The starting design is an 84-residue minibinder modelled against a bacterial CoA-binding domain-containing protein. Its first strand pairs with a strand of the target, and its helix lies across a neighboring, largely hydrophobic surface. All structures and binding outcomes here are computed, not measured.

Target sequence: MAKKEFALSGASADPSKYGNIILKKMSRNGYNVFPVNSVETAIDGITCFANIDSLPEEIKFINFVTAPKRSIRLLGACVRKGIEIAWFQPGAYDCAVIGEYESAGIRTIYGPCIMVAAQTCS

Starting binder sequence: MEVLLQLFFSYRGRRATIYFIRDGNKYFVDVERKGKTIRALLDDNFNLELVEMSSNISLKLAKEMLEILEVIEEFVKSFGSSPQ

Folding the sequences together gives this model.
């Protein structure tokens, strides 16, 4: 049972931003990425979700490329949606973010970029 | 022996450093916590088999580290799986 799917909080239409680079590279590598962006309806032909609450119920894994202050504000939505694993990109976390997510019972991964990890696990 | 990836893991106050290691043709996952390490062999089906552990590791700590390893196994199977 291979799902290879995750939500991407901080997805961006700007090609110079990591939120765009991650979306494109992971999609090209066979991942079903669910971009979260409150402004864009689609990025590079991939349908966006306006917020975490609107994600499909089966999505349990979220990758954050948002600034720490935004990442912390999204905790409530993650709990409501039933997110089980949160992966924070370099620059998307601080001690407060990690502490709050772990206290809420969400498995928290941080340190490396998800694109690097995808290569290692293949 | 080469460290391919290092990541940090946190869940309910259980914090660990996870290493993905290549040694020849074998791949390992190490869980490091509170100065102790456990090592699992990663096979071609993304199963983890415990192969080494630090001496003098308490039962409580070993249990916590094995629980972390189980989460990592779940993640690797999900994340590293091929398309159908």
């Amino acid at each position: 049972m291979a799902k290879k799917e995750f939500a991407l909080s901080g997805a961006s239409a700007d090609p110079s931003k990591y939120g765009n680079i991650i979306l494109k590279k992971m999609s090209r590598n066979g991942y079903n990425v669910f971009p979260v962006n409150s402004v864009e309806t689609a990025i590079d032909g991939i349908t966006c979700f306006a917020n975490i609450d609107s994600l499909p119920e089966e999505i349990k894994f979220i990758n954050f490329v948002t600034a720490p202050k935004r990442s912390i504000r999204l905790l409530g939505a993650c709990v409501r949606k039933g997110i089980e694993i949160a992966w924070f990109q370099p620059g998307a976390y601080d001690c407060a973010v990690i502490g709050e997510y772990e206290s809420a019972g969400i498995r928290t991964i941080y340190g490396p970029c998800i694109m690097v990890a995808a290569q290692t696990c293949s | 022996m080469e460290v391919l990836l290092q990541l940090f893991f946190s869940y309910r106050g259980r914090r660990a450093t996870i290493y993905f290691i290549r040694d020849g043709n074998k791949y390992f996952v190490d869980v490091e916590r509170k100065g102790k390490t456990i090592r699992a062999l990663l096979d071609d089906n993304f199963n983890l088999e415990l192969v080494e552990m630090s001496s003098n590791i308490s039962l409580k700590l070993a249990k916590e580290m094995l629980e972390i390893l189980e989460v990592i196994e779940e993640f690797v199977k999900s994340f590293g799986s091929s398309p159908q």

Binder Phe8 and Ser10 form backbone hydrogen bonds with target Tyr110 and Thr108, while binder Ser10, Arg12, Gly13 and Arg15 gather around target Glu102. On the binder's helix, Phe75 meets target Phe61, Trp87 and Ile109, and Phe79 sits among target Met26, Tyr31, Phe61, Ile114, Ala117 and Ala118. Each variant mutates the best design so far and is compared with it.

What happens when binder Tyr11 and Arg12 both change to Glu?

The calculation disfavors the variant. Tyr11 originally rests against target Gly105, Ile106 and Arg107, and Arg12 shares a backbone hydrogen bond with target Glu102. The variant cannot be placed reliably, so its contacts are unknown. Losing an aromatic ring and bringing negative charge near Glu102 are both plausible costs.

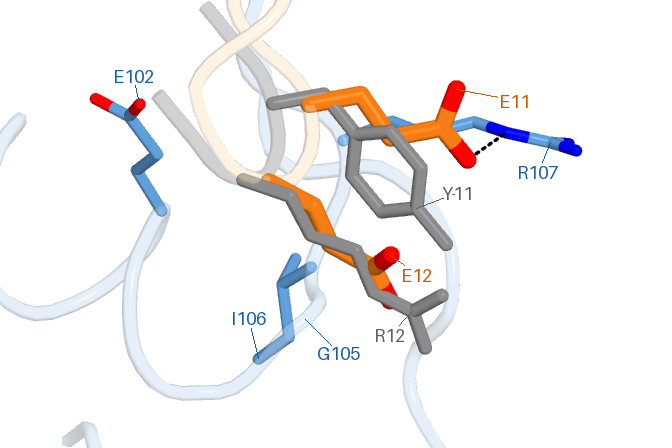
Tyr11 to Glu and Arg12 to Glu, with old side chains in gray, new ones in orange, and target Glu102, Gly105, Ile106 and Arg107 in blue. The close-ups each come from a single predicted structure, whose polar contacts are dashed; the text counts only contacts that most of the models share.

How does the binder fare with Val76 to Phe and Phe79 to Glu?

This is a predicted loss, again without a dependable bound structure. Val76 only grazes target Cys121, whereas Phe79 fills the pocket lined by target Met26, Tyr31, Phe61 and Ile114. A carboxylate is costly to bury in such surroundings, making Glu79 the likelier cause, though the pair leaves that unproven.

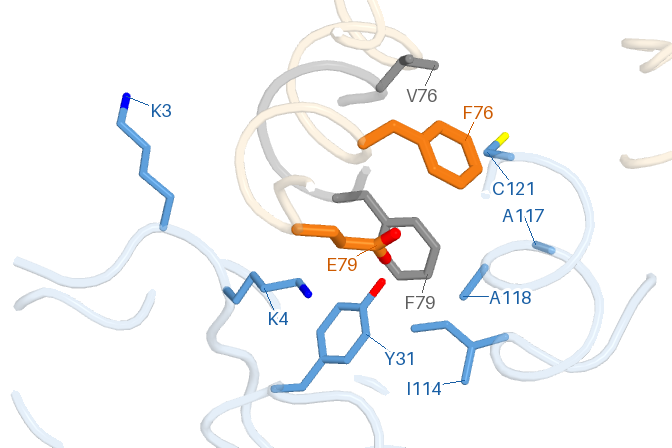
Phe79 to Glu and Val76 to Phe, with target Tyr31, Ile114, Ala117, Ala118 and Cys121.

What follows from changing binder Ser10 to Ala and Phe75 to Leu?

The pair is favored, and both mutations carry forward. Ala10 gives up the serine's hydrogen bond to target Glu102 but still touches that residue and keeps its backbone bond to target Thr108. Leu75 holds target Phe61 and Ile109 while releasing Trp87. Elsewhere, binder Phe9 reaches target Ile109, and binder Arg15 gains a hydrogen bond to target Tyr110. The smaller side chains may let their neighbors settle more closely, but neither can be credited alone.

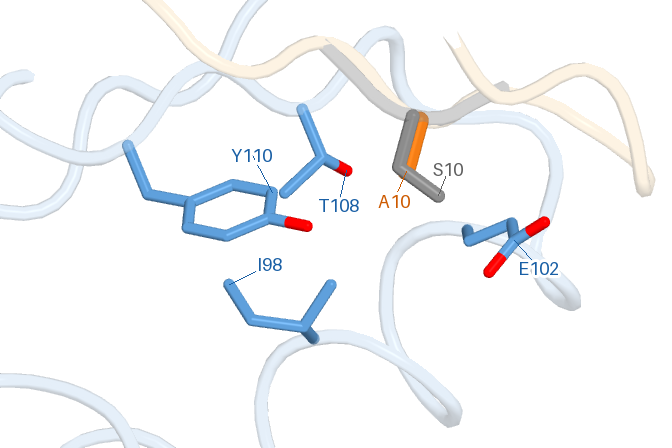
Ser10 to Ala, with target Ile98, Glu102, Thr108 and Tyr110.

What if binder Ala10 returns to Ser while Tyr11 changes to Ser?

A loss is predicted. Ser10 recovers its hydrogen bond to target Glu102, but Ser11 touches only target Arg107, leaving Gly105 and Ile106. The new contacts of binder Phe9 and Arg15 disappear, as does the backbone bond between binder Arg12 and target Glu102. Serine is probably too small to cover this target loop, although the reversal at position 10 may also contribute.

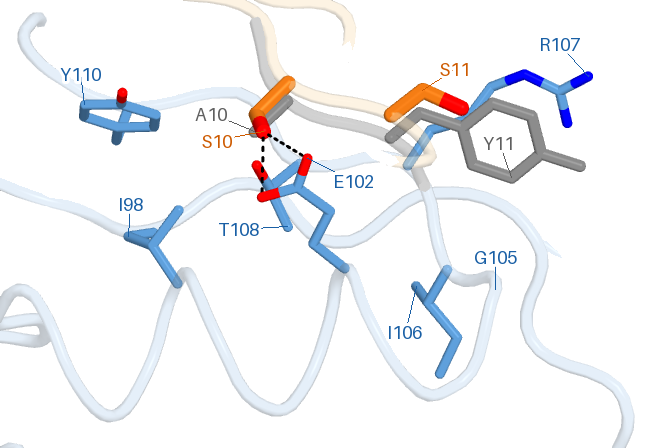
Ala10 to Ser and Tyr11 to Ser, with target Glu102, Gly105, Ile106, Arg107 and Thr108.

How does the calculation judge binder Tyr27 to Lys with Ser78 to Thr?

It predicts a large gain, and this becomes the best design so far. Tyr27, on the third strand, has no lasting target contact, and Lys27 only brushes target Thr120 and Ser122. On the helix, Ser78 skims target Lys4 and Tyr31, whereas Thr78, with its extra methyl group, rests on target Phe61. Binder Leu5 also picks up target Thr120, and binder Phe79 target Ala118. Tighter hydrophobic packing may help, but these modest changes do not fully explain so large an effect.

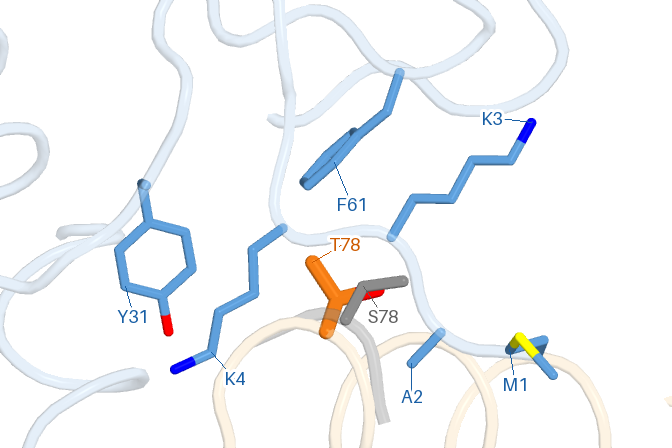
Ser78 to Thr, with target Met1, Lys4, Tyr31 and Phe61.

What is the effect of binder Arg15 to Tyr and Gly80 to Trp?

The calculation favors them, and both are kept. Position 15 surrenders a salt bridge with target Glu102 and a hydrogen bond to target Tyr110, but the tyrosine lies against target Ile98 and Glu102 and hydrogen-bonds to the latter. Gly80 offers only a backbone bond to target Lys4. Trp80 instead covers target Ala117, Cys121 and Ser122 and hydrogen-bonds to the Ala117 backbone, while binder Thr78 now pairs with the backbone of target Lys4. Each ring combines packing with a polar bond, which may outweigh binder Glu74 coming near the like-charged target Glu84.

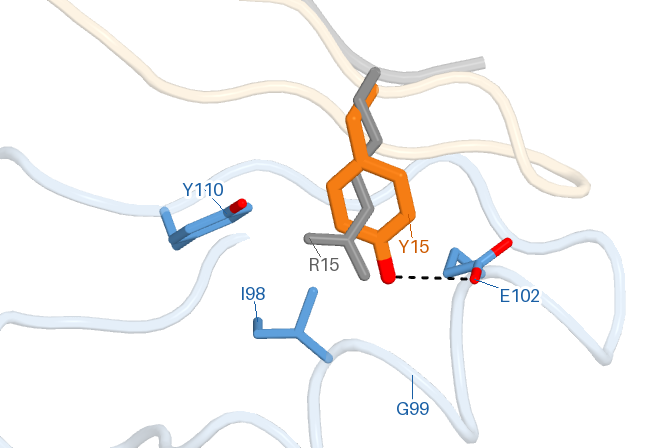
Arg15 to Tyr, with target Ile98, Gly99, Glu102 and Tyr110.

Where do binder Phe8 to Tyr and Glu74 to Leu leave the design?

The prediction is essentially unchanged, so neither is adopted. Tyr8 keeps the backbone bond to target Tyr110 and the packing against Tyr110 and Gly111, with no evident role for its hydroxyl. Leu74 removes the negative charge near target Glu84 and touches target Met1, without a net benefit for the pair.

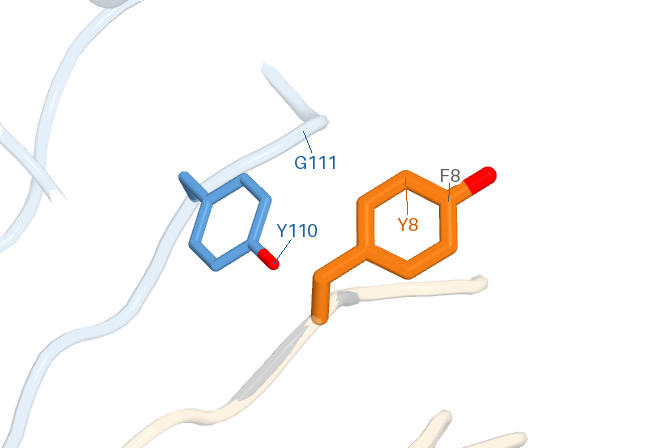
Phe8 to Tyr, with target Tyr110 and Gly111.

What comes of binder Leu5 to Thr together with Ser82 to Lys?

This variant is disfavored. Leu5 nestles against target Pro112, Ala117 and Cys121, while the shorter, more polar Thr5 scarcely reaches Pro112 and Thr120. Binder position 82 remains at the fringe, near target Lys4. Despite some new contacts elsewhere, binder Thr78 loses its hold on target Met1 and Lys4. Reduced hydrophobic packing at position 5 is a likely contributor.

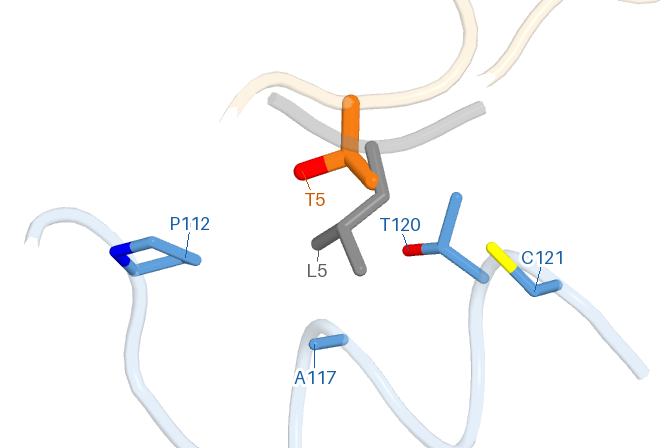
Leu5 to Thr, with target Pro112, Ala117, Thr120 and Cys121.

How does the design respond to binder Phe8 to Leu and Phe79 to Val?

The result is a predicted loss. Leu8 preserves the pairing with target Tyr110 but no longer touches Gly111. Val79 retains a backbone bond to target Tyr31 and contact with Phe61 and Ala118, yet loses the ring's packing against Met26, Tyr31, Trp87, Ile114 and Ala117. Valine probably leaves the pocket underfilled, though the Leu8 contribution cannot be separated.

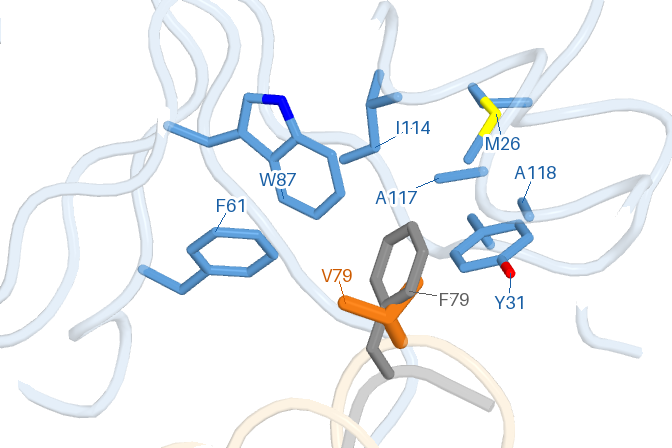
Phe79 to Val, with target Met26, Tyr31, Phe61, Trp87 and Ile114.

What about binder Ala10 to Ile and Phe79 to Trp?

The calculation strongly disfavors this pair. Ile10 keeps the alanine's contacts and adds packing against target Thr108, but nearby, binder Arg12 loses a backbone bond to target Glu102 and contact with Gly105, and binder Tyr15 leaves target Ile98. Of the pocket residues around binder position 79, Trp retains only target Phe61. The indole may be too large to fit, and isoleucine may crowd its neighbors.

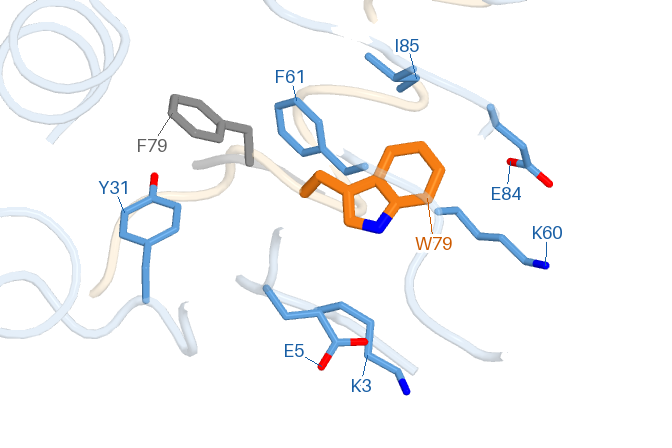
Phe79 to Trp, with target Tyr31, Lys60, Phe61, Glu84 and Ile85.

What does binder Phe8 to Tyr do when paired with Glu74 to Asn?

Neither a gain nor a loss is predicted, and the best design so far stands. Tyr8 again reproduces the phenylalanine's contacts with target Tyr110 and Gly111. Asn74 has no stable target partner, and binder Tyr11 gains a hydrogen bond to target Arg107. As with leucine, removing the charge near target Glu84 brings no evident reward, suggesting that any repulsion is mild.

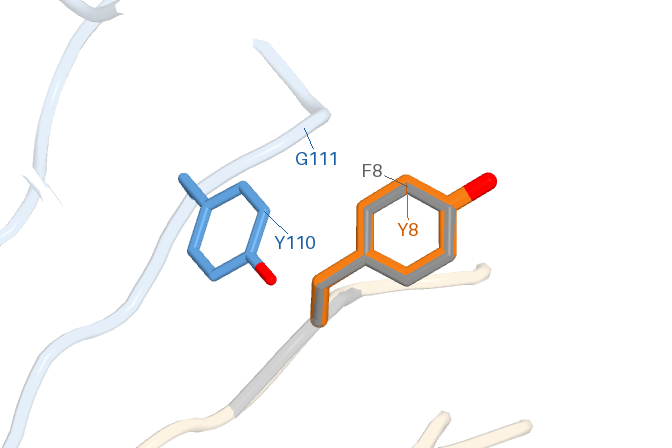
Phe8 to Tyr, beside target Tyr110 and Gly111.

How do binder Leu4 to Phe and Tyr11 to Phe compare with the best design so far?

They come out about level and are not kept. Leu4 hardly meets target Thr120, whereas Phe4 lies against Thr120 and Cys121. Binder Phe20 loses its own contact with Cys121, however, so this may be merely an exchange. Phe11 covers target Gly105, Ile106 and Arg107 as tyrosine does, implying that the ring matters more than the hydroxyl.

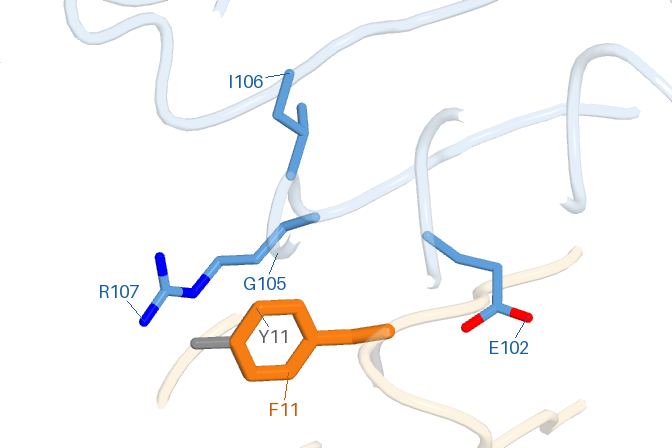
Tyr11 to Phe, with target Glu102, Gly105, Ile106 and Arg107.

What is predicted for binder Tyr15 to Pro and Trp80 to Phe?

The combination is disfavored. Pro15 loses the tyrosine's contacts with target Ile98 and Glu102 and only brushes Tyr110, while binder Tyr11 comes away from target Gly105, Ile106 and Arg107. Proline lacks a backbone NH and may distort the binder's second strand. Phe80 finds packing against target Trp87, Ala117, Ala118 and Cys121 but cannot supply the indole's hydrogen bond. Either mutation could account for the loss.

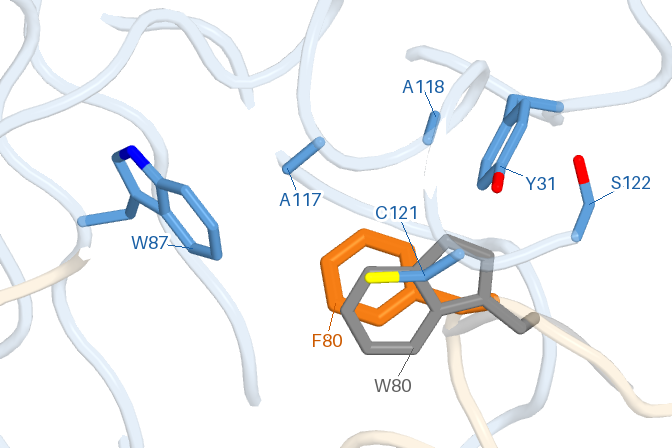
Trp80 to Phe, with target Trp87, Ala117, Ala118, Cys121 and Ser122.

What happens with binder Leu7 to Phe and Leu75 to Ile?

The calculation shows no clear preference, so both leucines stay. Phe7 meets the same target residues as Leu7, Ile109 and Pro112. Ile75 keeps target Ile109 and trades Phe61 for Ile85. Both sites seem to tolerate some variation in hydrophobic shape.

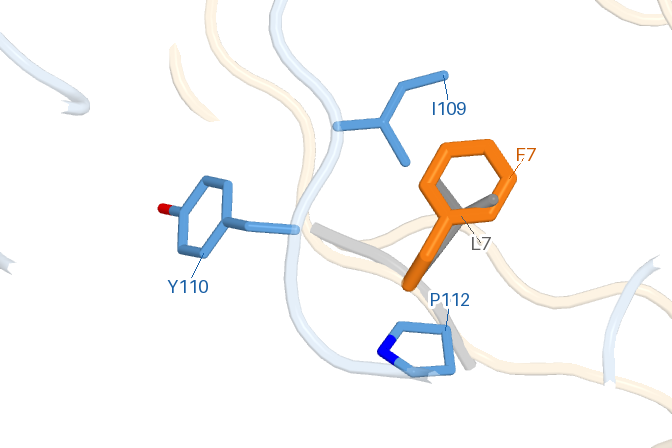
Leu7 to Phe, with target Ile109, Tyr110 and Pro112.

How does the binder fare with Phe8 to His and Tyr11 to Trp?

The predicted outcome is about the same, and neither mutation carries forward. His8 keeps the backbone bond and packing with target Tyr110 but loses Gly111. Trp11 covers the same target loop as tyrosine and adds a hydrogen bond to its backbone at Gly105, while binder Arg12 loses contact with that glycine. These small changes may offset one another.

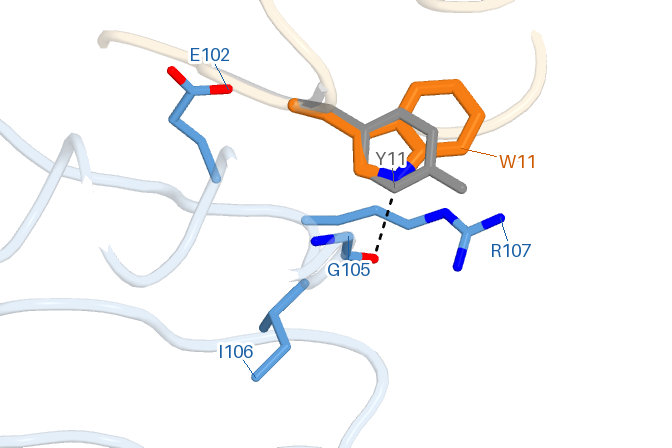
Tyr11 to Trp, with target Glu102, Gly105, Ile106 and Arg107.

What results from binder Gln6 to Trp and Leu7 to Ile?

The calculation predicts a loss. Position 6 only grazes target Pro112 with either side chain. Ile7 keeps target Ile109 and Pro112 and adds Trp87, while binder Phe9 loses target Arg107. The contacts offer no clear explanation.

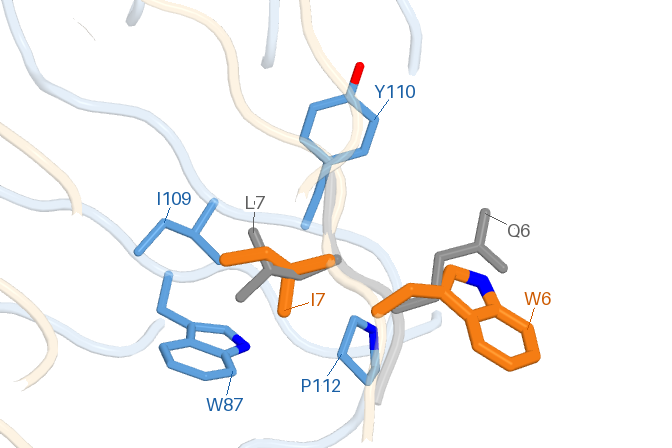
Leu7 to Ile and Gln6 to Trp, with target Trp87, Ile109, Tyr110 and Pro112.

The best design overall carries Ser10 to Ala, Arg15 to Tyr, Tyr27 to Lys, Phe75 to Leu, Ser78 to Thr and Gly80 to Trp. It shows a large predicted gain over the start, and its interface is modelled with confidence.

Final binder sequence: MEVLLQLFFAYRGRYATIYFIRDGNKKFVDVERKGKTIRALLDDNFNLELVEMSSNISLKLAKEMLEILEVIEELVKTFWSSPQ

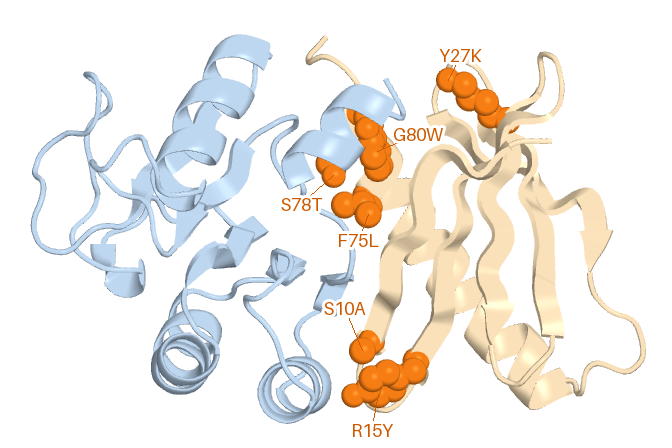
The whole final complex, with the target in pale blue, the binder in pale orange and side chains that differ from the start as orange spheres.

For this target, the predictions favor a binder strand that pairs through positions 8 and 10 with target Tyr110 and Thr108. Along that strand they favor Leu5, a hydrophobic Leu or Phe at 7, a small Ala at 10 and an aromatic ring at 11, while position 8 accepts Phe, Tyr or His. Binder Tyr15 supplies both packing and a hydrogen bond at target Glu102. On the binder's helix, the favored arrangement is Leu or Ile at 75, Thr78, Phe79 in the hydrophobic pocket and Trp80 against target Ala117 and Cys121. Binder Lys27 accompanies these without a clear interface role.

Because the mutations come in pairs, these individual preferences are inferences. The predictions argue against Glu at binder positions 11 and 12, small polar residues at 5 or 11, Pro at 15, and Trp6 combined with Ile7. Most consistently, they favor keeping Phe79, since variants with a charged, smaller or larger side chain there are all disfavored.